The surface covered by this binder lay along one helix of a RidA family protein from Pseudomonadota. Alanines made up much of the helix's exposed face, with charged and polar side chains between them, and nearby loops and a short stretch near the N-terminus completed the site. The binder, a minibinder of 94 residues, met this surface with its second and fourth helices.

Target sequence: MQTIERKQTNQRMSQVVVHGNTLYLAGQVGDPRHNIADQTRDALARVEALLAQAGSSREHLLQTTIWLADMADFEAMNAVWDAWVPVGHAPARACGEAKLADPQLLVEVIVCAARR

Starting binder sequence: SNATFRRAKELVKIMAGLVKQLKAAKKEEEMQEIMEALGEAYDELIKAGQKLSDKEFREIAKELREIIDTLEGSKAPYIVGFRGYLIAFVNAPR

Modelled complex:
């Protein structure tokens, strides 16, 4: 039976759950005061920090779900995403519209990754 | 307890040392190893912090703010993100 490790855990959730060689990250958001491009940068910086702390990297993404508050932001979000994803290592990605936890939040990034 | 508080202070010192190593690191593999060690220390600090009194936590937060200041200005996304997590930790409601 593979072990389960939970990192940065509070009463409600963990930022990272490790099961075997797979990492499951909590959804990451940015500063609600920022525009869509900067909220996307914020969220991806938080993703990258969690990956680095857990022995992973952007080259080890498996699955990514992106929620946008408004699909009109799709191209602006993708401009940031495309610059961030390493060539040849794009994850299985889905993007859709969702009402986020705070009306000022424009994007949420949900990542599953492999260990290095 | 006194033991938990002493461990939390030790963890902050460990993290401070790792941050110095991170700033001096030149190879990506070296930076990756340091970030993993930081992650382990930080995760243990979060657990210890849940058991600290408000007074003890304020002392730890003061020391952590020095690390937060040291990381200011970095353009590396994983450092920016980690600094953001530290800021959230020291400002968390008790």

All structures and binding effects described here came from computation, not measurement. Each variant carried one mutation and was compared with its parent, the best design up to that point.

## Variant 1: Tyr78 to Lys

Carrying Tyr78 to Lys, the binder was predicted to bind worse than the parent. From the fourth helix, the tyrosine had rested against the target's Glu48 and Ala52. Lysine kept only the Glu48 contact and formed no salt bridge with it. Losing the ring's cover over Ala52 probably cost more than was recovered by a new hydrogen bond from binder Gln32 to that alanine's backbone. Tyr78 was retained.

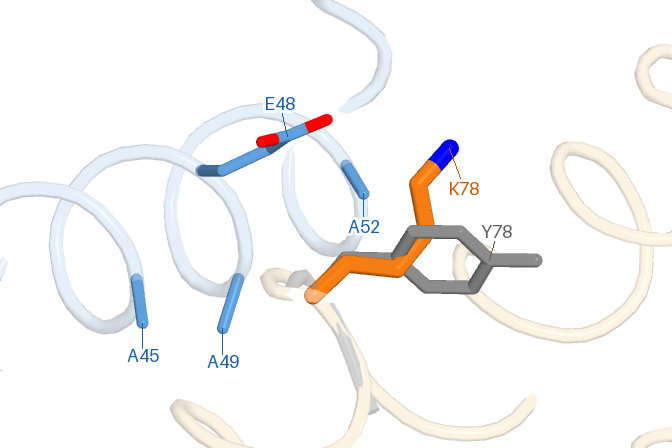
Tyr78 to Lys, with the old side chain in gray, the new one in orange, and target residues Ala45, Glu48, Ala49 and Ala52 in blue. Each close-up shows one of several predicted models, with close polar atoms joined by dashes; the description keeps to bonds found in a majority of the models.

## Variant 2: Tyr85 to Asp

Summed up briefly, the prediction for Tyr85 to Asp was far worse. This fourth-helix tyrosine had hydrogen-bonded to the target's Gln15 and Gln28 while lying against Arg46, Ala49 and Leu50. Aspartate exchanged all of that for a salt bridge to Arg46. Binder Pro77 and Phe82 also lost contacts, although Gln32 and Met35 gained some. A short, charged side chain is costly to strip of water, and the salt bridge may not have repaid that cost. The parent stood.

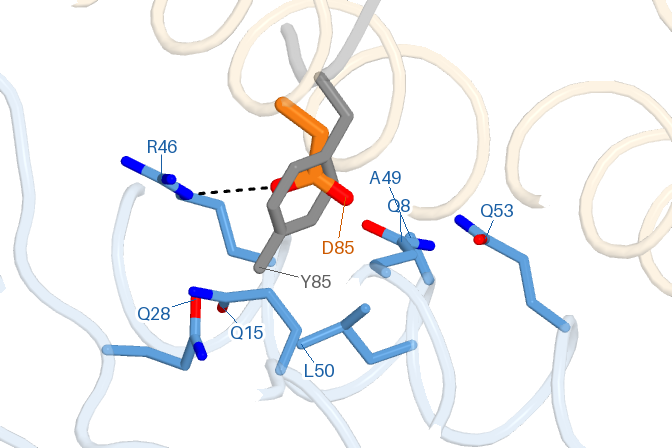
Tyr85 to Asp, with target residues including Gln15, Gln28, Arg46, Ala49 and Leu50.

## Variant 3: Gly81 to Tyr

Computed affinity following Gly81 to Tyr turned out far lower. The glycine, on the fourth helix, had only grazed the target's Ala45, Arg46 and Ala49, and the variant could not be placed reliably on the target. Glycine lets helices approach closely, so there was probably no room for an aromatic ring. The mutation was dropped.

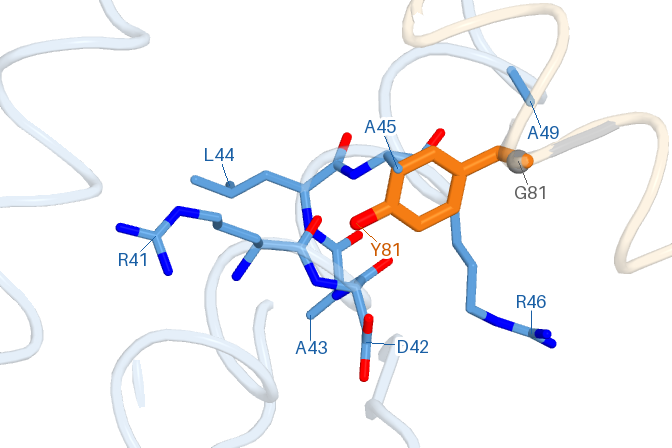
Gly81 to Tyr, overlaid on the parent's pose, with target residues including Asp42, Ala45, Arg46 and Ala49.

## Variant 4: Asp43 to Thr

After Asp43 to Thr, the modelled binder held the target more loosely than the parent did. The aspartate, on the second helix, had touched the target's Lys7 and hydrogen-bonded to the backbone of Gln8. Threonine preserved both interactions and added packing against Gln8, so the contacts did not explain the decline. A negative charge near Lys7 may have mattered. Asp43 stayed.

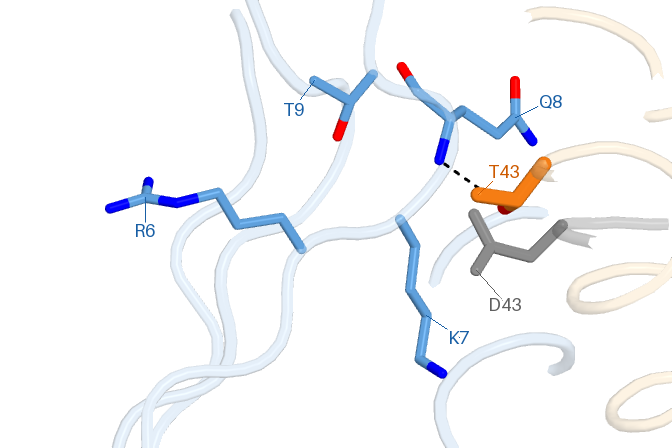
Asp43 to Thr beside target residues Arg6, Lys7, Gln8 and Thr9.

## Variant 5: Glu40 to Gln

When introduced into this binder, Glu40 to Gln had essentially no effect on predicted binding. Neither side chain made a lasting contact with the target from this second-helix position, which was consistent with the charge being dispensable in this parent. The mutation was not carried forward.

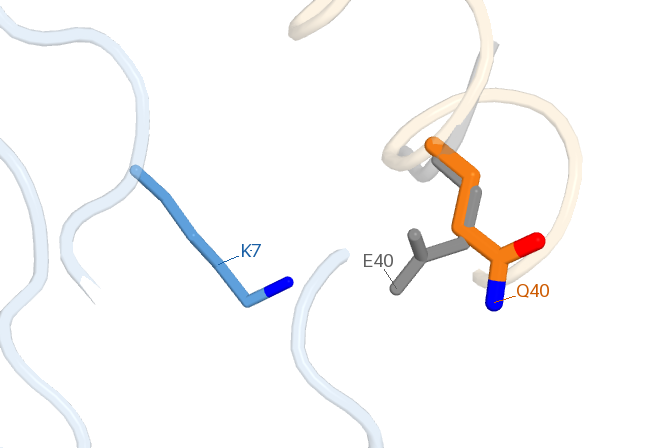
Glu40 to Gln, shown with the target's Lys7.

## Variant 6: Phe82 to Lys

The binder was changed by Phe82 to Lys, and what followed was a severe impairment of predicted binding. The phenylalanine had extended from the fourth helix to lie against the target's Gln53. With lysine, no dependable bound arrangement emerged. A charge was probably unwelcome in the space the ring had filled, either at the interface or against the binder's own helices. The parent was kept.

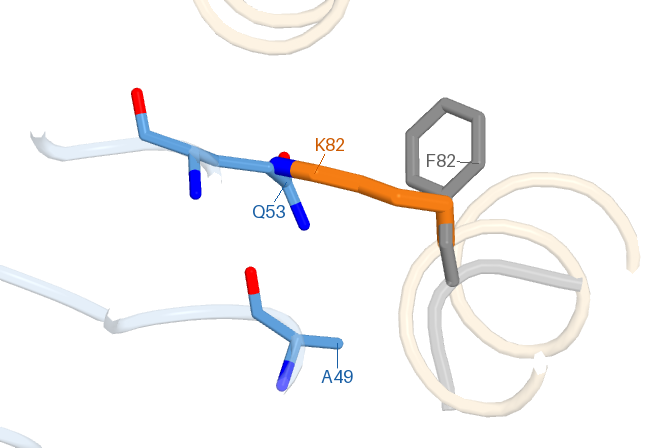
Phe82 to Lys, superimposed on the parent's pose, with target residues Ala49 and Gln53.

## Variant 7: Tyr85 to Gln

Carrying Tyr85 to Gln, the binder was predicted to bind better than the parent. Glutamine gave up the tyrosine's hydrogen bonds to target Gln15 and Gln28, along with its packing against Arg46, Ala49 and Leu50, and instead hydrogen-bonded to Gln53. Binder Phe82 lost its close contact with that same residue.

The amount of contact alone would not have suggested a gain. A neutral amide with a well-placed partner may have suited the site better than either the bulky ring or the charged aspartate. This variant became the parent.

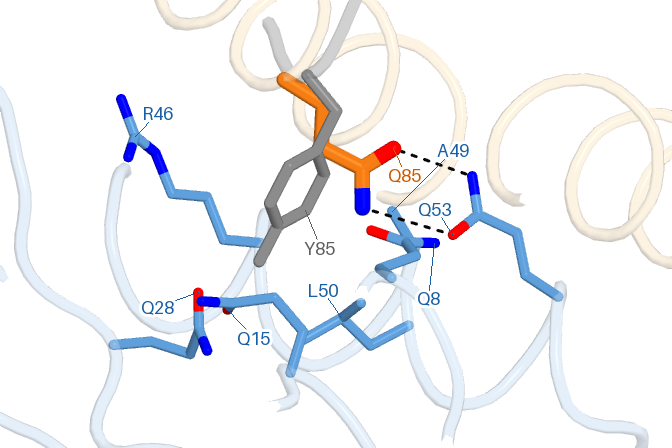
Tyr85 to Gln, with target residues including Gln15, Gln28, Arg46 and Gln53.

## Variant 8: Met35 to Asn

In a word, the computed verdict on Met35 to Asn was worse. The methionine, on the second helix, had lain across the target's Ala52 and Gln53. Asparagine stayed against Gln53 and made hydrogen bonds to it and to the backbone of Ala49. Other contacts shifted both ways, and the losses included binder Gln32 against target Arg116 and binder Glu36 against target Gly55. Hydrogen bonds at an interface largely replace bonds to water, so the new ones may have been worth less than methionine's nonpolar surface. Met35 remained.

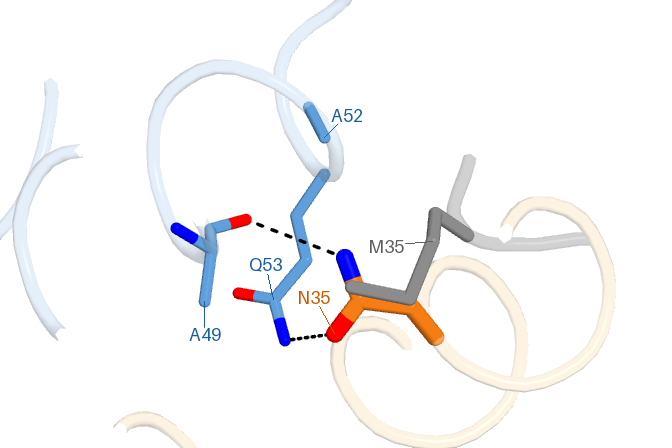
Met35 to Asn beside target residues Ala49, Ala52 and Gln53.

## Variant 9: Tyr78 to Arg

Predicted affinity following Tyr78 to Arg turned out much lower. In this parent the tyrosine leaned on the target's Glu48, a plausible partner for arginine, yet the variant yielded no trustworthy model of the complex. Together with the lysine result, this suggested that the ring's shape and nonpolar face counted for more than a complementary charge. The parent was unchanged.

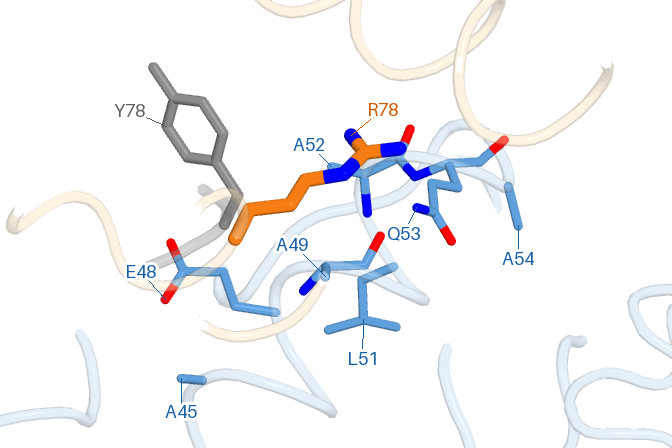
Tyr78 to Arg, overlaid on the parent's pose, with target residues including Glu48, Ala49 and Ala52.

## Variant 10: Phe82 to Lys with Gln85

After Phe82 to Lys, the binder was expected to hold the target far more loosely than its Gln85 parent did. The phenylalanine now only brushed the target's Ala49 and Gln53, but lysine again left the binding mode unresolved. So large a penalty for so light a contact hinted that the ring helped support the binder's own structure, or occupied a place too sheltered for a charge. Phe82 was kept.

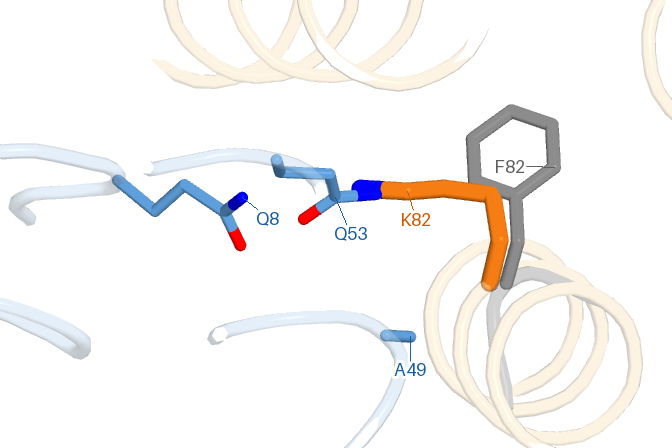
Phe82 to Lys, placed on the parent's pose, with target residues Gln8, Ala49 and Gln53.

## Variant 11: Glu36 to Tyr

When introduced into the binder, Glu36 to Tyr improved predicted binding. This second-helix glutamate had formed a salt bridge with target Arg116 in the starting design, but in the current parent it only rested against Gly55. Tyrosine covered both Ala54 and Gly55, where the target's helix gave way to a loop. Such small residues leave backbone exposed, which probably offered a good seat for a flat ring. A salt bridge also appeared between binder Glu40 and target Lys7 and may have contributed. The variant became the parent.

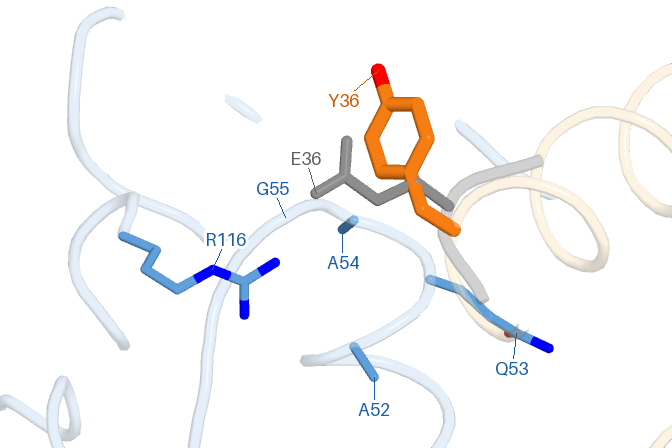
Glu36 to Tyr, with target residues including Ala54, Gly55 and Arg116.

## Variant 12: Met35 to Thr

The binder was changed by Met35 to Thr, and a large loss of computed binding followed. In this parent, methionine spanned the target's Ala49, Ala52 and Gln53, whereas threonine reached only Ala52. Binder Pro77 also parted from target Ala45, and binder Tyr78 from Ala52. As with asparagine, a short polar side chain seemed unable to fill methionine's place, and threonine's branching may also have sat poorly in the helix. The mutation was set aside.

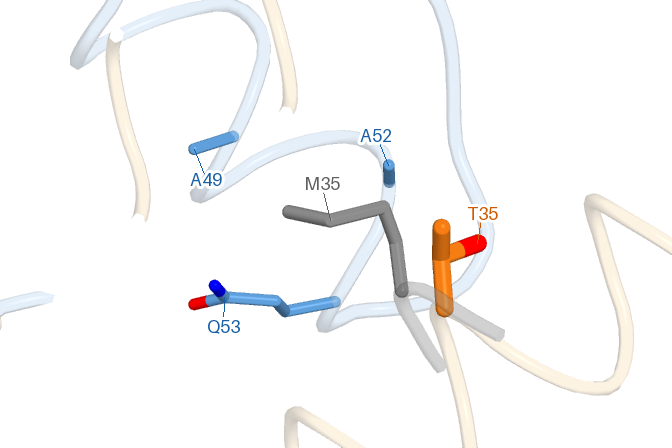
Met35 to Thr beside target residues Ala49, Ala52 and Gln53.

## Variant 13: Gly84 to Phe

Carrying Gly84 to Phe, the binder was predicted to bind better than the parent. The glycine, on the fourth helix, had made only glancing contact with the target's Arg46. Phenylalanine settled against Arg46, Asp42 and the loop residue Gly30, apparently filling vacant space. Although only a helical turn from binder Gly81, this position evidently had room for a ring. Phe84 joined Gln85 and Tyr36 in the new parent.

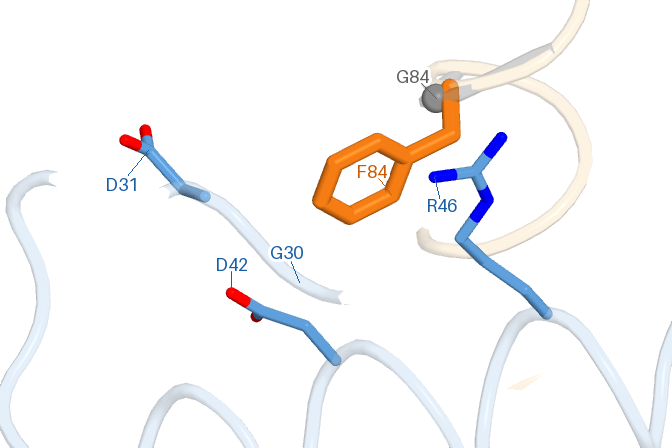
Gly84 to Phe, with target residues Gly30, Asp31, Asp42 and Arg46.

## Variant 14: Phe82 to Met

Put in one word, the predicted effect of Phe82 to Met was neutral. Methionine skimmed the target's Ala49 and Gln53 just as phenylalanine had. Set beside the lysine results, this implied that the position needed a sizeable hydrophobic side chain, though not necessarily an aromatic one. The parent kept its phenylalanine.

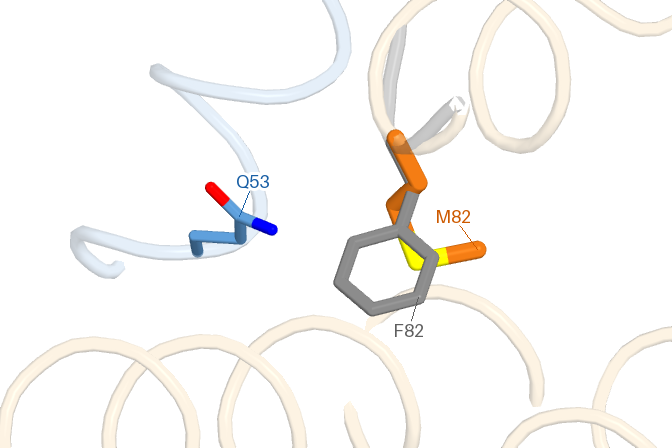
Phe82 to Met, shown with the target's Gln53.

## Variant 15: Tyr42 to Phe

Modelled affinity following Tyr42 to Phe turned out about the same. Either ring lay against the target's Gln8 from the binder's second helix, so the tyrosine's hydroxyl appeared to add little. Tyr42 stayed in place.

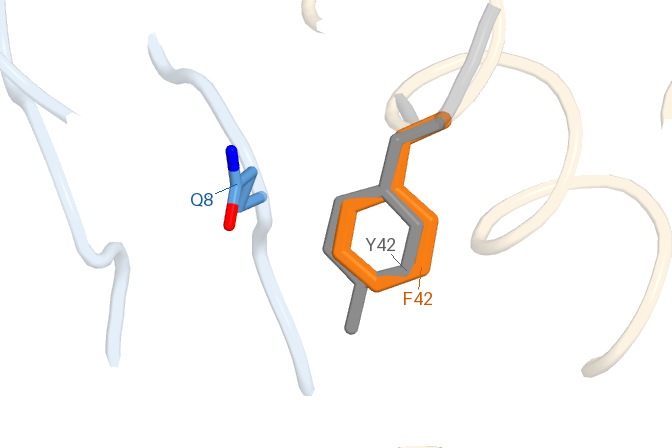
Tyr42 to Phe beside the target's Gln8.

## Variant 16: Phe82 to Lys with Tyr36, Phe84 and Gln85

After Phe82 to Lys, the binder's predicted hold on the target was far looser than the parent's. The phenylalanine had still made only faint contact with target Ala49 and Gln53, and once more the lysine variant could not be positioned with any certainty. Gains elsewhere had apparently not made a charge tolerable here, and the mutation was discarded.

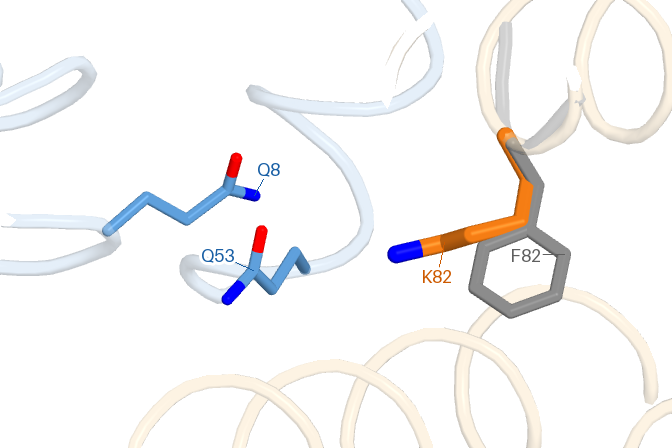
Phe82 to Lys, with target residues Gln8 and Gln53.

## The resulting design and the target's preferences

The best design combined Tyr85 to Gln, Glu36 to Tyr and Gly84 to Phe. It was predicted to bind far better than the starting binder, and its interface was modelled with confidence.

Final binder sequence: SNATFRRAKELVKIMAGLVKQLKAAKKEEEMQEIMYALGEAYDELIKAGQKLSDKEFREIAKELREIIDTLEGSKAPYIVGFRFQLIAFVNAPR

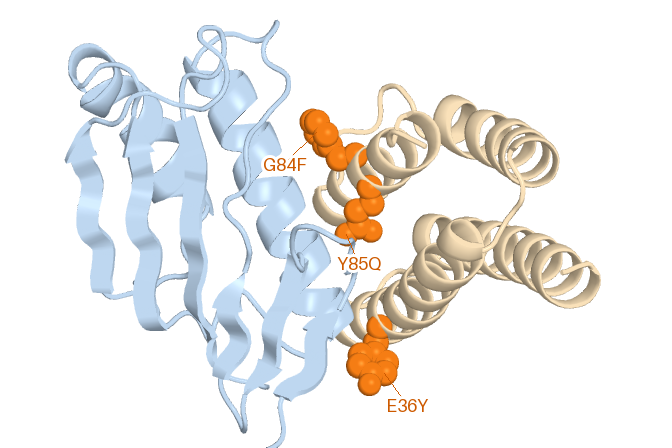
The whole final complex, with the target in pale blue, the binder in pale orange, and the side chains that differ from the start as orange spheres.

The predictions favored largely nonpolar cover for the target's alanine-rich helix, supplied by the binder's long Met35 and aromatic Tyr78, with Pro77 and Val80 resting against target Ala45. They also favored rings toward either end of that helix: binder Tyr36 over target Ala54 and Gly55, and binder Phe84 against target Gly30, Asp42 and Arg46. Binder position 82 accepted phenylalanine or methionine, and position 42 tyrosine or phenylalanine.

Among polar residues, the models preferred a neutral glutamine at binder position 85, hydrogen-bonded to target Gln53, and aspartate over threonine at position 43, bonded to the backbone of target Gln8. They argued against a bulky replacement for binder Gly81, short polar side chains at 35, positive charge at 78 or 82, and aspartate at 85. At both 78 and 85, an opposite charge nearby on the target was not enough to make a charged side chain favorable.